# Shaping a minibinder against a DUF3846 protein

The target is a DUF3846 domain-containing protein from Oscillospiraceae: MSTREKREQRKTQKARFVAMYPGLSHDEIIEECLKELKHHFEVGPEVALISAEKGVQCVPFDESLQKKFPYFEGTYEVFDVPHTDFQIRYQPEQILAASGRKILTGTAFLCRRENERCLMLPSRYEKVDVEDFIREHLFFYDDAEMRHVGVALSEVA

The starting design is an 83-residue minibinder: SPEEKEVMSVMQKLISELKKIKDKEAIQNIADLLYDVRVGQISAKEAEEKLSKYLPDPKFIKLLVKYAKTYYKYIIDIIIMFV

Co-folded model of the target and the binder:
């Protein structure tokens, strides 16, 4: 990402970041950021999950999570989220081909592109761009006579 | 833990130093350099040298660069508040 693009993103995203904390002063928001860091040391490593229904969620990375979502088990594929440093890591069986699109179903992992592990999380500032991507790419589909929602990653080539 | 104490100290020092900087362009340059360290565009040594233009304490700079990758999430959230 170019220097100009980084700076434009910072300006645009600062207002969204501050809006996450209505009624808090500048110093109070900074204290919330420090509390998050302190909490990180108390609970240990986290991972970022992504889905159409819940957006981006940071959750503790423990044995319970690994059993529920086999984190690195099997084959995964990668989708680079446009205009961000992040990629979605998903299993091939999560992809529905519909209406000429690749639709991500269910829950996947969100990782930094250069990171070999999913433990490097988006900041609250960076999360906004990824959640904007999700919101702009929601795809509703019917399966077994029920309405579902996924994330359209790309047009089918 | 020793790392927790050191990282929390770095974050408090970062806040203190950023409050002293009146030039928003300098704050943007600090953010750019930390991003470049994060993605491997520049070396730790190069980042320390360039950051010295904006931050006076070489020991603080060395620690900030040391933690720039692992704790980037928390560092950038703080910096954005001063942009």
């Amino acid at each position: 990402m170019s220097t100009r693009e980084k700076r434009e993103q910072r300006k645009t995203q600062k207002a969204r970041f501050v809006a996450m904390y209505p009624g808090l002063s500048h110093d109070e928001i900074i204290e919330e950021c420090l509390k998050e860091l302190k909490h990180h040391f108390e609970v240990g490593p986290e991972v970022a999950l992504i889905s159409a229904e819940k957006g981006v969620q940071c959750v503790p990375f423990d044995e319970s999570l690994q059993k529920k979502f086999p984190y690195f088990e099997g084959t995964y594929e990668v989708f680079d989220v446009p205009h961000t440093d992040f990629q979605i890591r998903y299993q091939p069986e999560q992809i529905l081909a519909a209406s000429g699109r690749k639709i991500l179903t269910g829950t996947a992992f969100l990782c930094r592109r250069e990171n070999e592990r999913c433990l490097m999380l988006p900041s609250r500032y960076e999360k906004v761009d990824v959640e904007d991507f999700i919101r702009e790419h929601l795809f509703f589909y019917d399966d077994a006579e029920m309405r579902h929602v996924g994330v359209a990653l790309s047009e089918v080539a | 833990s020793p790392e927790e104490k050191e990282v929390m100290s770095v974050m408090q020092k970062l806040i203190s130093e950023l409050k002293k900087i009146k030039d928003k362009e300098a704050i943007q340059n600090i953010a750019d350099l930390l991003y470049d360290v994060r993605v491997g565009q520049i070396s730790a040594k190069e980042a320390e040298e360039k950051l010295s233009k904006y931050l006076p304490d070489p020991k603080f700079i060395k620690l900030l660069v040391k933690y720039a990758k692992t704790y980037y999430k928390y560092i950038i959230d703080i910096i954005i508040m001063f942009v």

The site is mostly helical. The target's basic K6, R7 and R10 face binder helix 2, while its hydrophobic F17, I30, L34, L37 and F41 meet helices 1 and 4. All structures and binding effects here are model predictions, and experiments might show something different.

Each candidate mutates the binder and is compared with the current lead, which begins as the starting design.

## 1. What do M11H and I76V do?

M11, in helix 1, grazes target L34 and L37, and I76, in helix 4, grazes target S123 and Y125. The predicted effect is neutral, so the lead stays. H11 packs against target L37 and V76 remains peripheral, suggesting that neither position carries much load in this design.

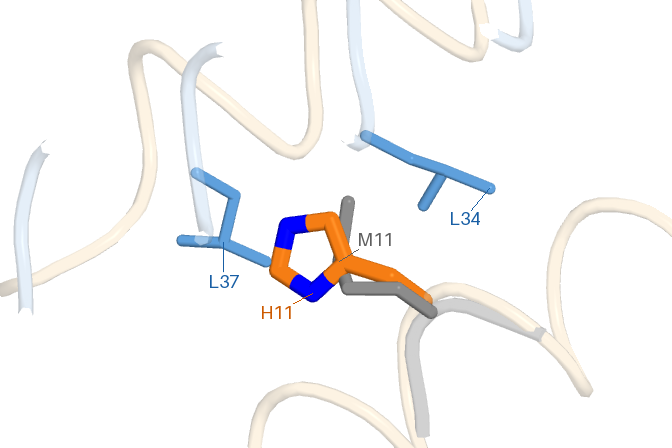
M11H beside target L34 and L37, with the old side chain gray, the new one orange and target residues blue. Only one of the repeated predictions is pictured each time, with dashes for its possible hydrogen bonds; the text goes by what most predictions agree on, which may be fewer bonds.

## 2. How do V7K and D32Q fare?

V7, in helix 1, rests on target F41, while D32, in helix 2, forms salt bridges with target R7 and R10. The predicted effect is negative. K7 still reaches F41, but Q32 has no stable contact. Removing a negative charge beside the arginines is the likely cost, though the lysine may contribute.

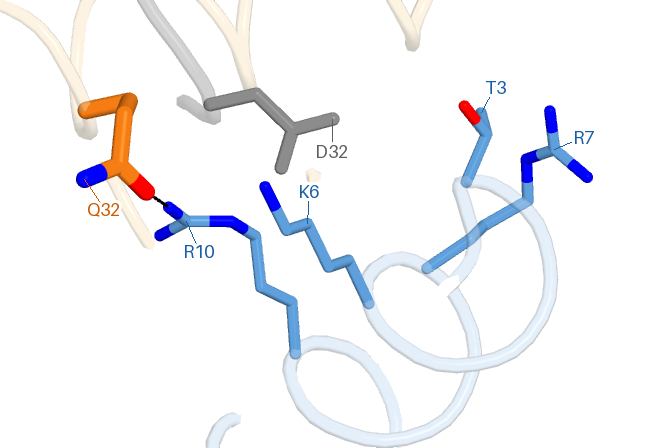
D32Q with target T3, K6, R7 and R10.

## 3. What follows from A31Q and K69I?

A31, in helix 2, packs against target R10 and hydrogen-bonds to it through the backbone. K69, in helix 4, just brushes target M120. The pair has a neutral predicted effect. Q31 keeps the packing without the bond, and I69 has no lasting partner. The binder shifts, and new packing on target L34 and L37 may offset the losses.

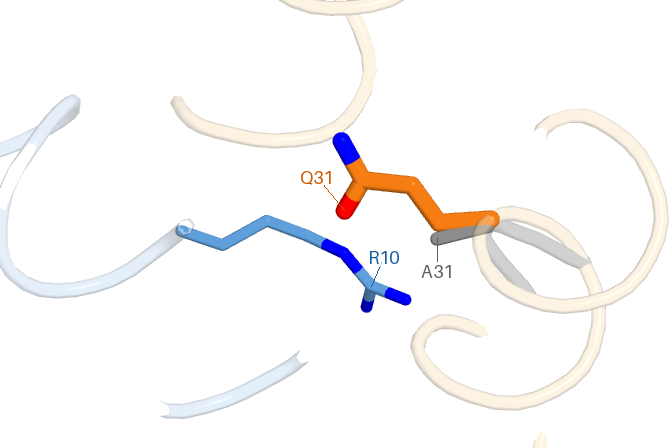
A31Q near target R10, with the old binder laid onto the new pose.

## 4. What about V7M, A31E and K69I?

These replace the valine on target F41, the alanine on target R10 and the lysine near target M120. Again the predicted effect is neutral. M7 also reaches target L37, E31 forms a salt bridge with R10, and I69 stays marginal. Binder Q28 and N29 lose their hydrogen bonds to the target's arginines, so gains and losses may cancel.

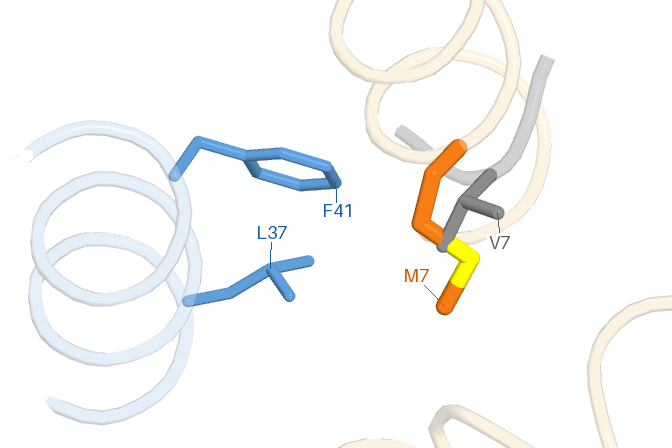
V7M with target L37 and F41.

## 5. How does helix 2 take E25K, Q28E and A31V?

E25 pairs with target R7, Q28 packs on R7 and hydrogen-bonds to target R10, and A31 lies against R10. Together the mutations have a negligible predicted effect. E28 gains a salt bridge to R10 and V31 still packs there, but K25 puts a positive charge beside R7. One favorable pairing seems to be traded for another.

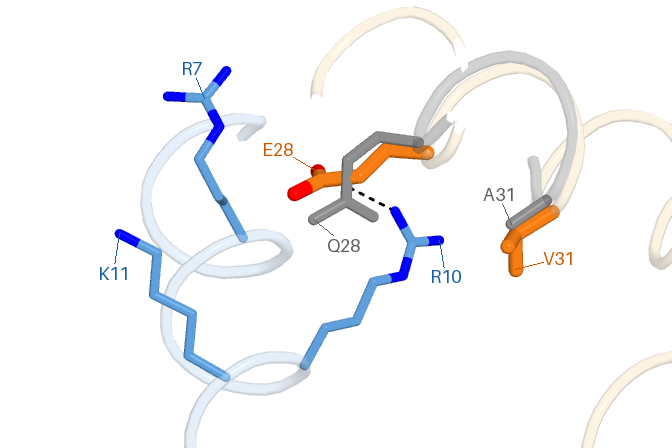
Q28E and A31V with target R7, R10 and K11.

## 6. What happens with K19N, K73M and Y74L?

K19, in helix 1, pairs with target D27. In helix 4, K73 pairs with target E36 and packs along L121 to S123, while Y74 contacts target E36, L37 and H40. The predicted effect is neutral. Both salt bridges vanish and L74 keeps only L37, but the binder moves, bringing its D77 and I80 against target Q13. Those lysine pairings appear dispensable.

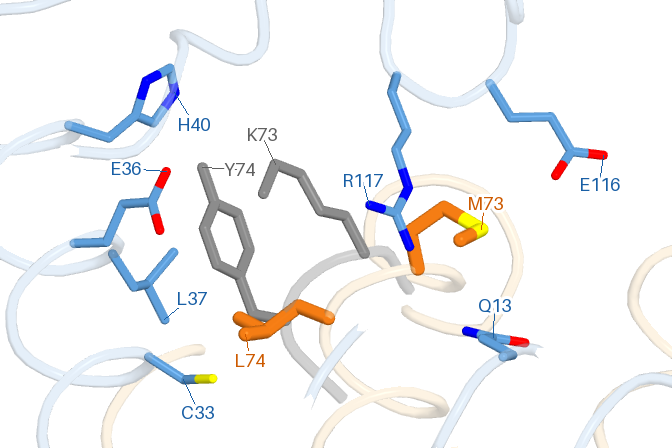
K73M and Y74L with target residues including Q13, E36, L37 and H40.

## 7. What comes of Q28D, Y74F and M81F?

Q28 meets target R7 and R10, and Y74 lies on target E36, L37 and H40. M81, late in helix 4, nestles among target F17, V18, H26, I29 and I30. The predicted effect is positive, and all three mutations enter the current lead.

D28 forms a salt bridge and a backbone hydrogen bond with R10. F74 keeps E36 and L37, while F81 gives up V18 and the bond to H26 but adds target K14. An acid beside arginine and a ring in a hydrophobic patch both make chemical sense, though neither is tested alone.

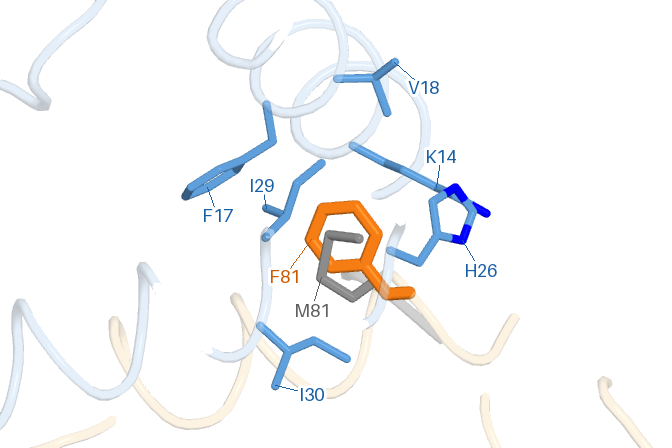
M81F among target K14, F17, V18, H26, I29 and I30.

## 8. What do R38K and K73P change?

In the current lead, R38 of helix 2 has no steady partner, and K73 pairs with target E36. The predicted effect is neutral, and neither mutation is kept. K38 and P73 make no persistent contacts, another sign that the E36 salt bridge is optional.

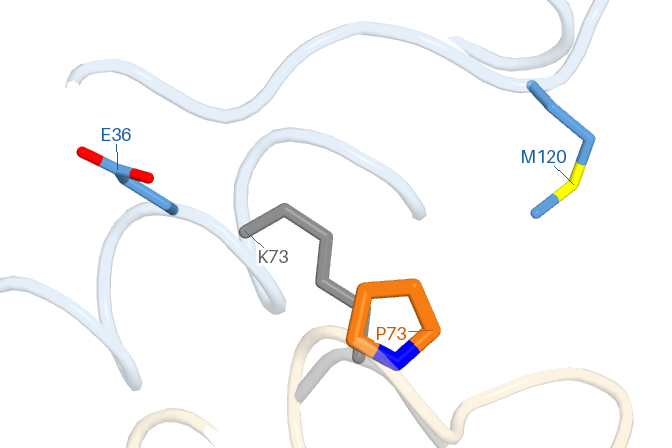
K73P with target E36 and M120.

## 9. How do D28E, L63K and Y71P play out?

D28 engages target R7 and R10. In helix 4, L63 has no regular target contact, while Y71 packs on target L37 and F41. Here the predicted effect is negative. E28 preserves the aspartate's contacts and K63 finds no partner, but P71 loses the tyrosine's packing and the binder shifts. Losing that ring, perhaps with proline distorting the helix, is the likeliest cause.

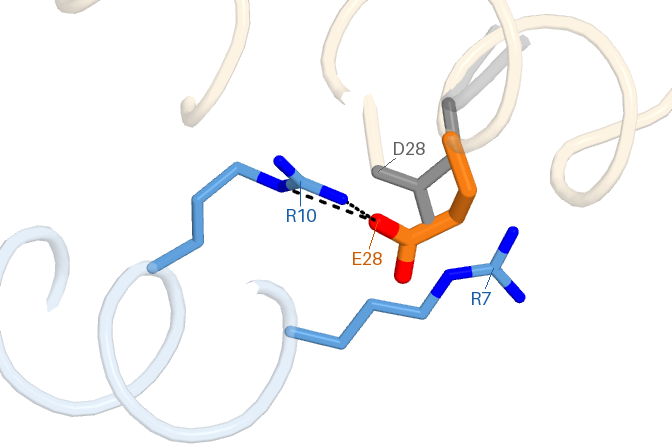
D28E with target R7 and R10.

## 10. Where do V7L and D77F lead?

V7 sits on target F41, and D77, in helix 4, hydrogen-bonds to target Q13 and packs on F17. The result is a negative predicted effect. L7 adds target L37, and F77 spreads across target F17, I29, C33 and Y125 but loses the hydrogen bond. Since methionine at 7 was tolerated, the polar group lost at 77 is the stronger suspect.

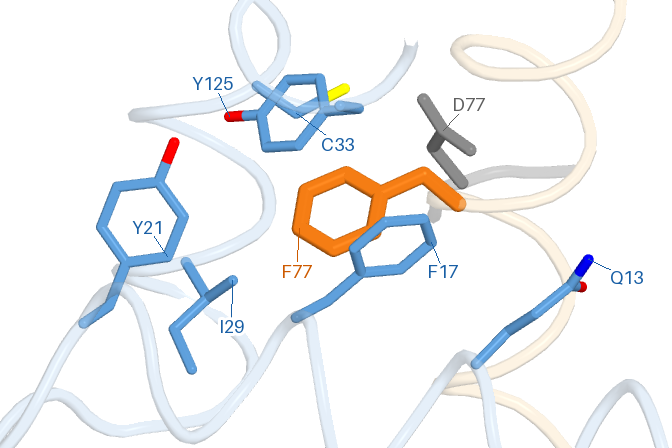
D77F with target Q13, F17, Y21, I29, C33 and Y125.

## 11. What do Y67R and K73P bring?

Y67, in helix 4, makes no steady contact, while K73 pairs with target E36. The predicted effect is positive, and both mutations join the current lead.

P73 packs on target E126, and R67 has no stable partner. Elsewhere, binder R38 gains a salt bridge to target D85, and binder M8 reaches target K38. K73P gave no gain alongside R38K, so the benefit may depend on R67, on retaining R38, or on both. Direct contacts do not explain R67's part.

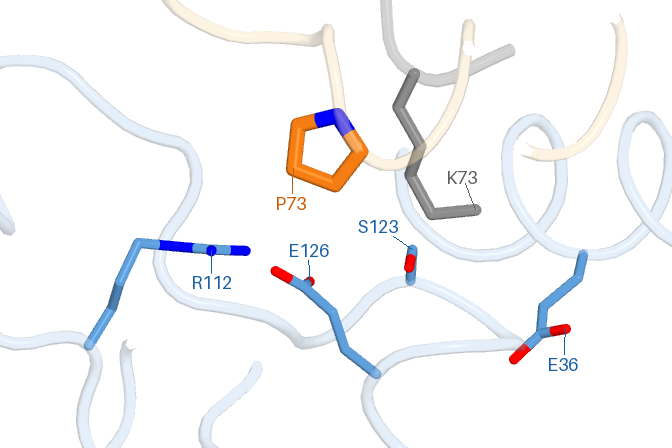
K73P with target E36, R112, S123 and E126.

## 12. How do E3D and A31Q turn out?

E3, in helix 1, only skims target F41, and A31 packs against target R10. The predicted effect is strongly negative. D3 stays peripheral and Q31 hydrogen-bonds to R10, but the binder shifts and its D28 loses the backbone bond to that arginine. Larger residues at 31, glutamine included, were tolerated in the starting design, so any crowding would be specific to this lead. E3D may also contribute.

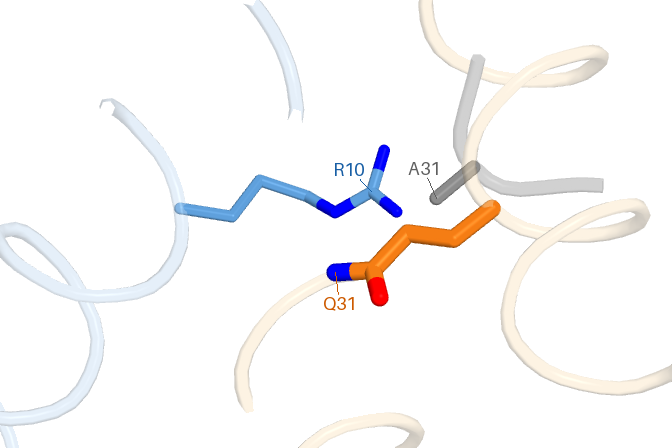
A31Q beside target R10.

## 13. What is the effect of F74Y, I76F and F81L?

F74 now packs on target L37, P122 and S123, I76 on target R10, and F81 on the patch around target F17. The predicted effect is negative. Y74 trades P122 and S123 for target E36 and H40, F76 meets target Q13 instead of R10, and L81 no longer packs on target K14 or H26. A looser fit along helix 4 is plausible, but no single mutation can be blamed.

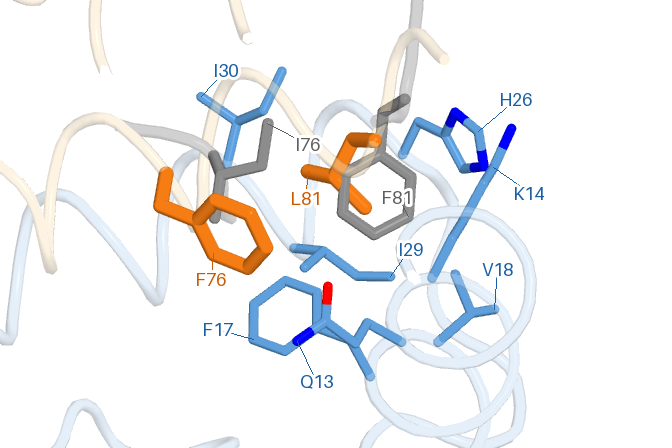
F81L and I76F with target Q13, K14, F17, V18, H26, I29 and I30.

## 14. What results from K69R, T70Q and I80V?

K69 and T70 lack steady contacts, while I80, further along helix 4, touches target R10, Q13, K14 and F17. The predicted effect is neutral, leaving the lead unchanged. R69 stays unpaired, Q70 reaches target M120, and V80 loses only F17. A slightly smaller hydrophobic residue seems acceptable at 80.

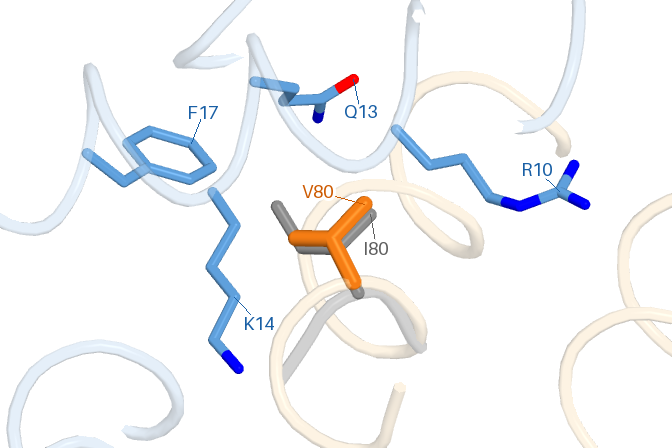
I80V with target R10, Q13, K14 and F17.

## 15. What happens under D28N, T70P and D77Y?

D28 pairs with target R10, and T70 has no steady partner. D77 packs on target F17 and hydrogen-bonds to target Q13 and the backbone of R124 and Y125. This time the predicted effect is sharply negative. N28 trades the salt bridge for a hydrogen bond, P70 finds no contact, and Y77 keeps only F17. Losing both aspartates probably matters, echoing D77F, and the proline may strain helix 4.

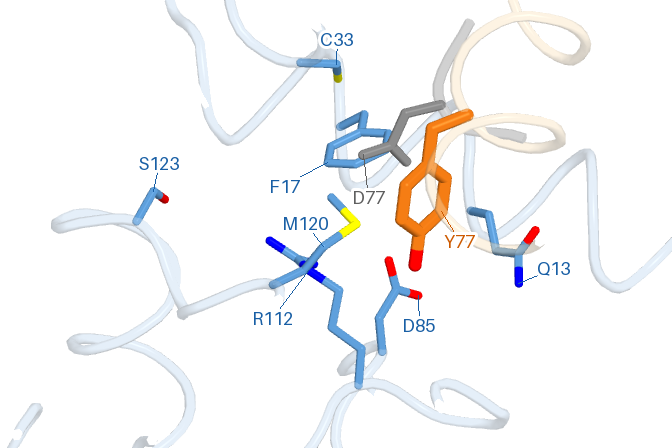
D77Y with target residues including Q13, F17, C33 and S123.

## 16. How do D28H, K69F and F74L perform?

D28 engages target R7 and R10, K69 is unpaired, and F74 covers target L37, P122 and S123. The predicted effect is large and negative. H28 keeps only R7, L74 keeps only L37, and F69 has no stable contact. Leucine at 74 was tolerated in candidate 6, which points toward the lost R10 interactions, although F74 may matter more in this lead.

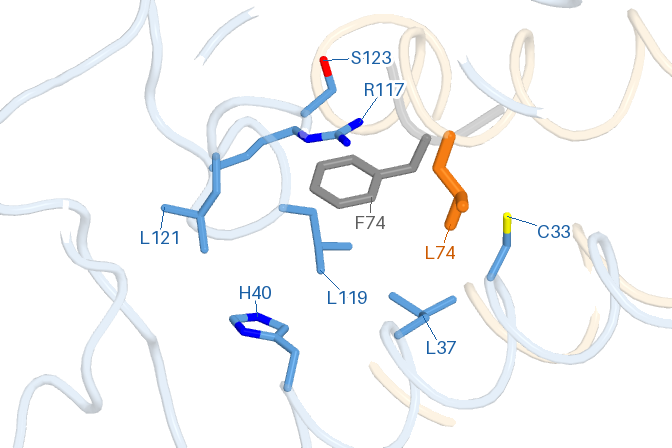
F74L with target residues including L37, H40, L121 and S123.

## What the target wants

The best design is candidate 11, carrying Q28D, Y67R, K73P, Y74F and M81F: SPEEKEVMSVMQKLISELKKIKDKEAIDNIADLLYDVRVGQISAKEAEEKLSKYLPDPKFIKLLVKRAKTYYPFIIDIIIFFV

Its modelled interface is confident, and the predicted effect relative to the start is strongly positive.

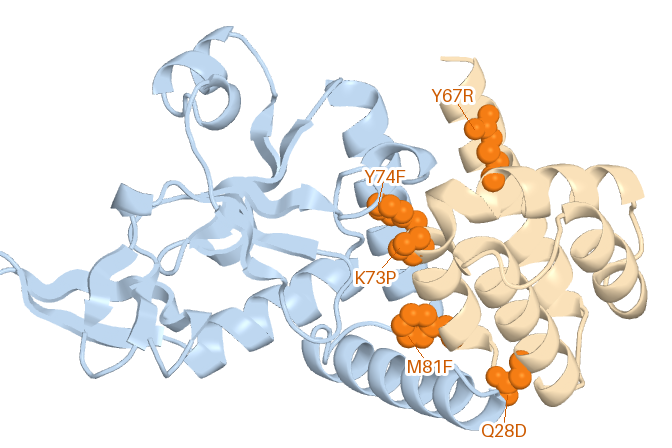
The final complex, with the target pale blue, the binder pale orange and side chains that differ from the start as orange spheres.

The predictions favor an acidic helix 2 against the target's K6, R7 and R10, especially aspartates at binder positions 28 and 32, with alanine the safer choice at 31. They also favor aspartate at 77, bonding to target Q13 and the R124 and Y125 backbone.

On the hydrophobic face, they favor nonpolar residues at binder positions 7, 8, 11 and 15 over target L34, L37 and F41. Helix 4 does best with tyrosine at 71, phenylalanine at 74 and 81, and branched hydrophobic residues at 76, 78 and 80. R67 and P73 are favored together, with R38 retained.

Most of these preferences are inferred from grouped mutations. They argue against removing the charge at 28 or 32, putting an aromatic ring at 77, or placing proline at 70 or 71, even when new contacts appear elsewhere.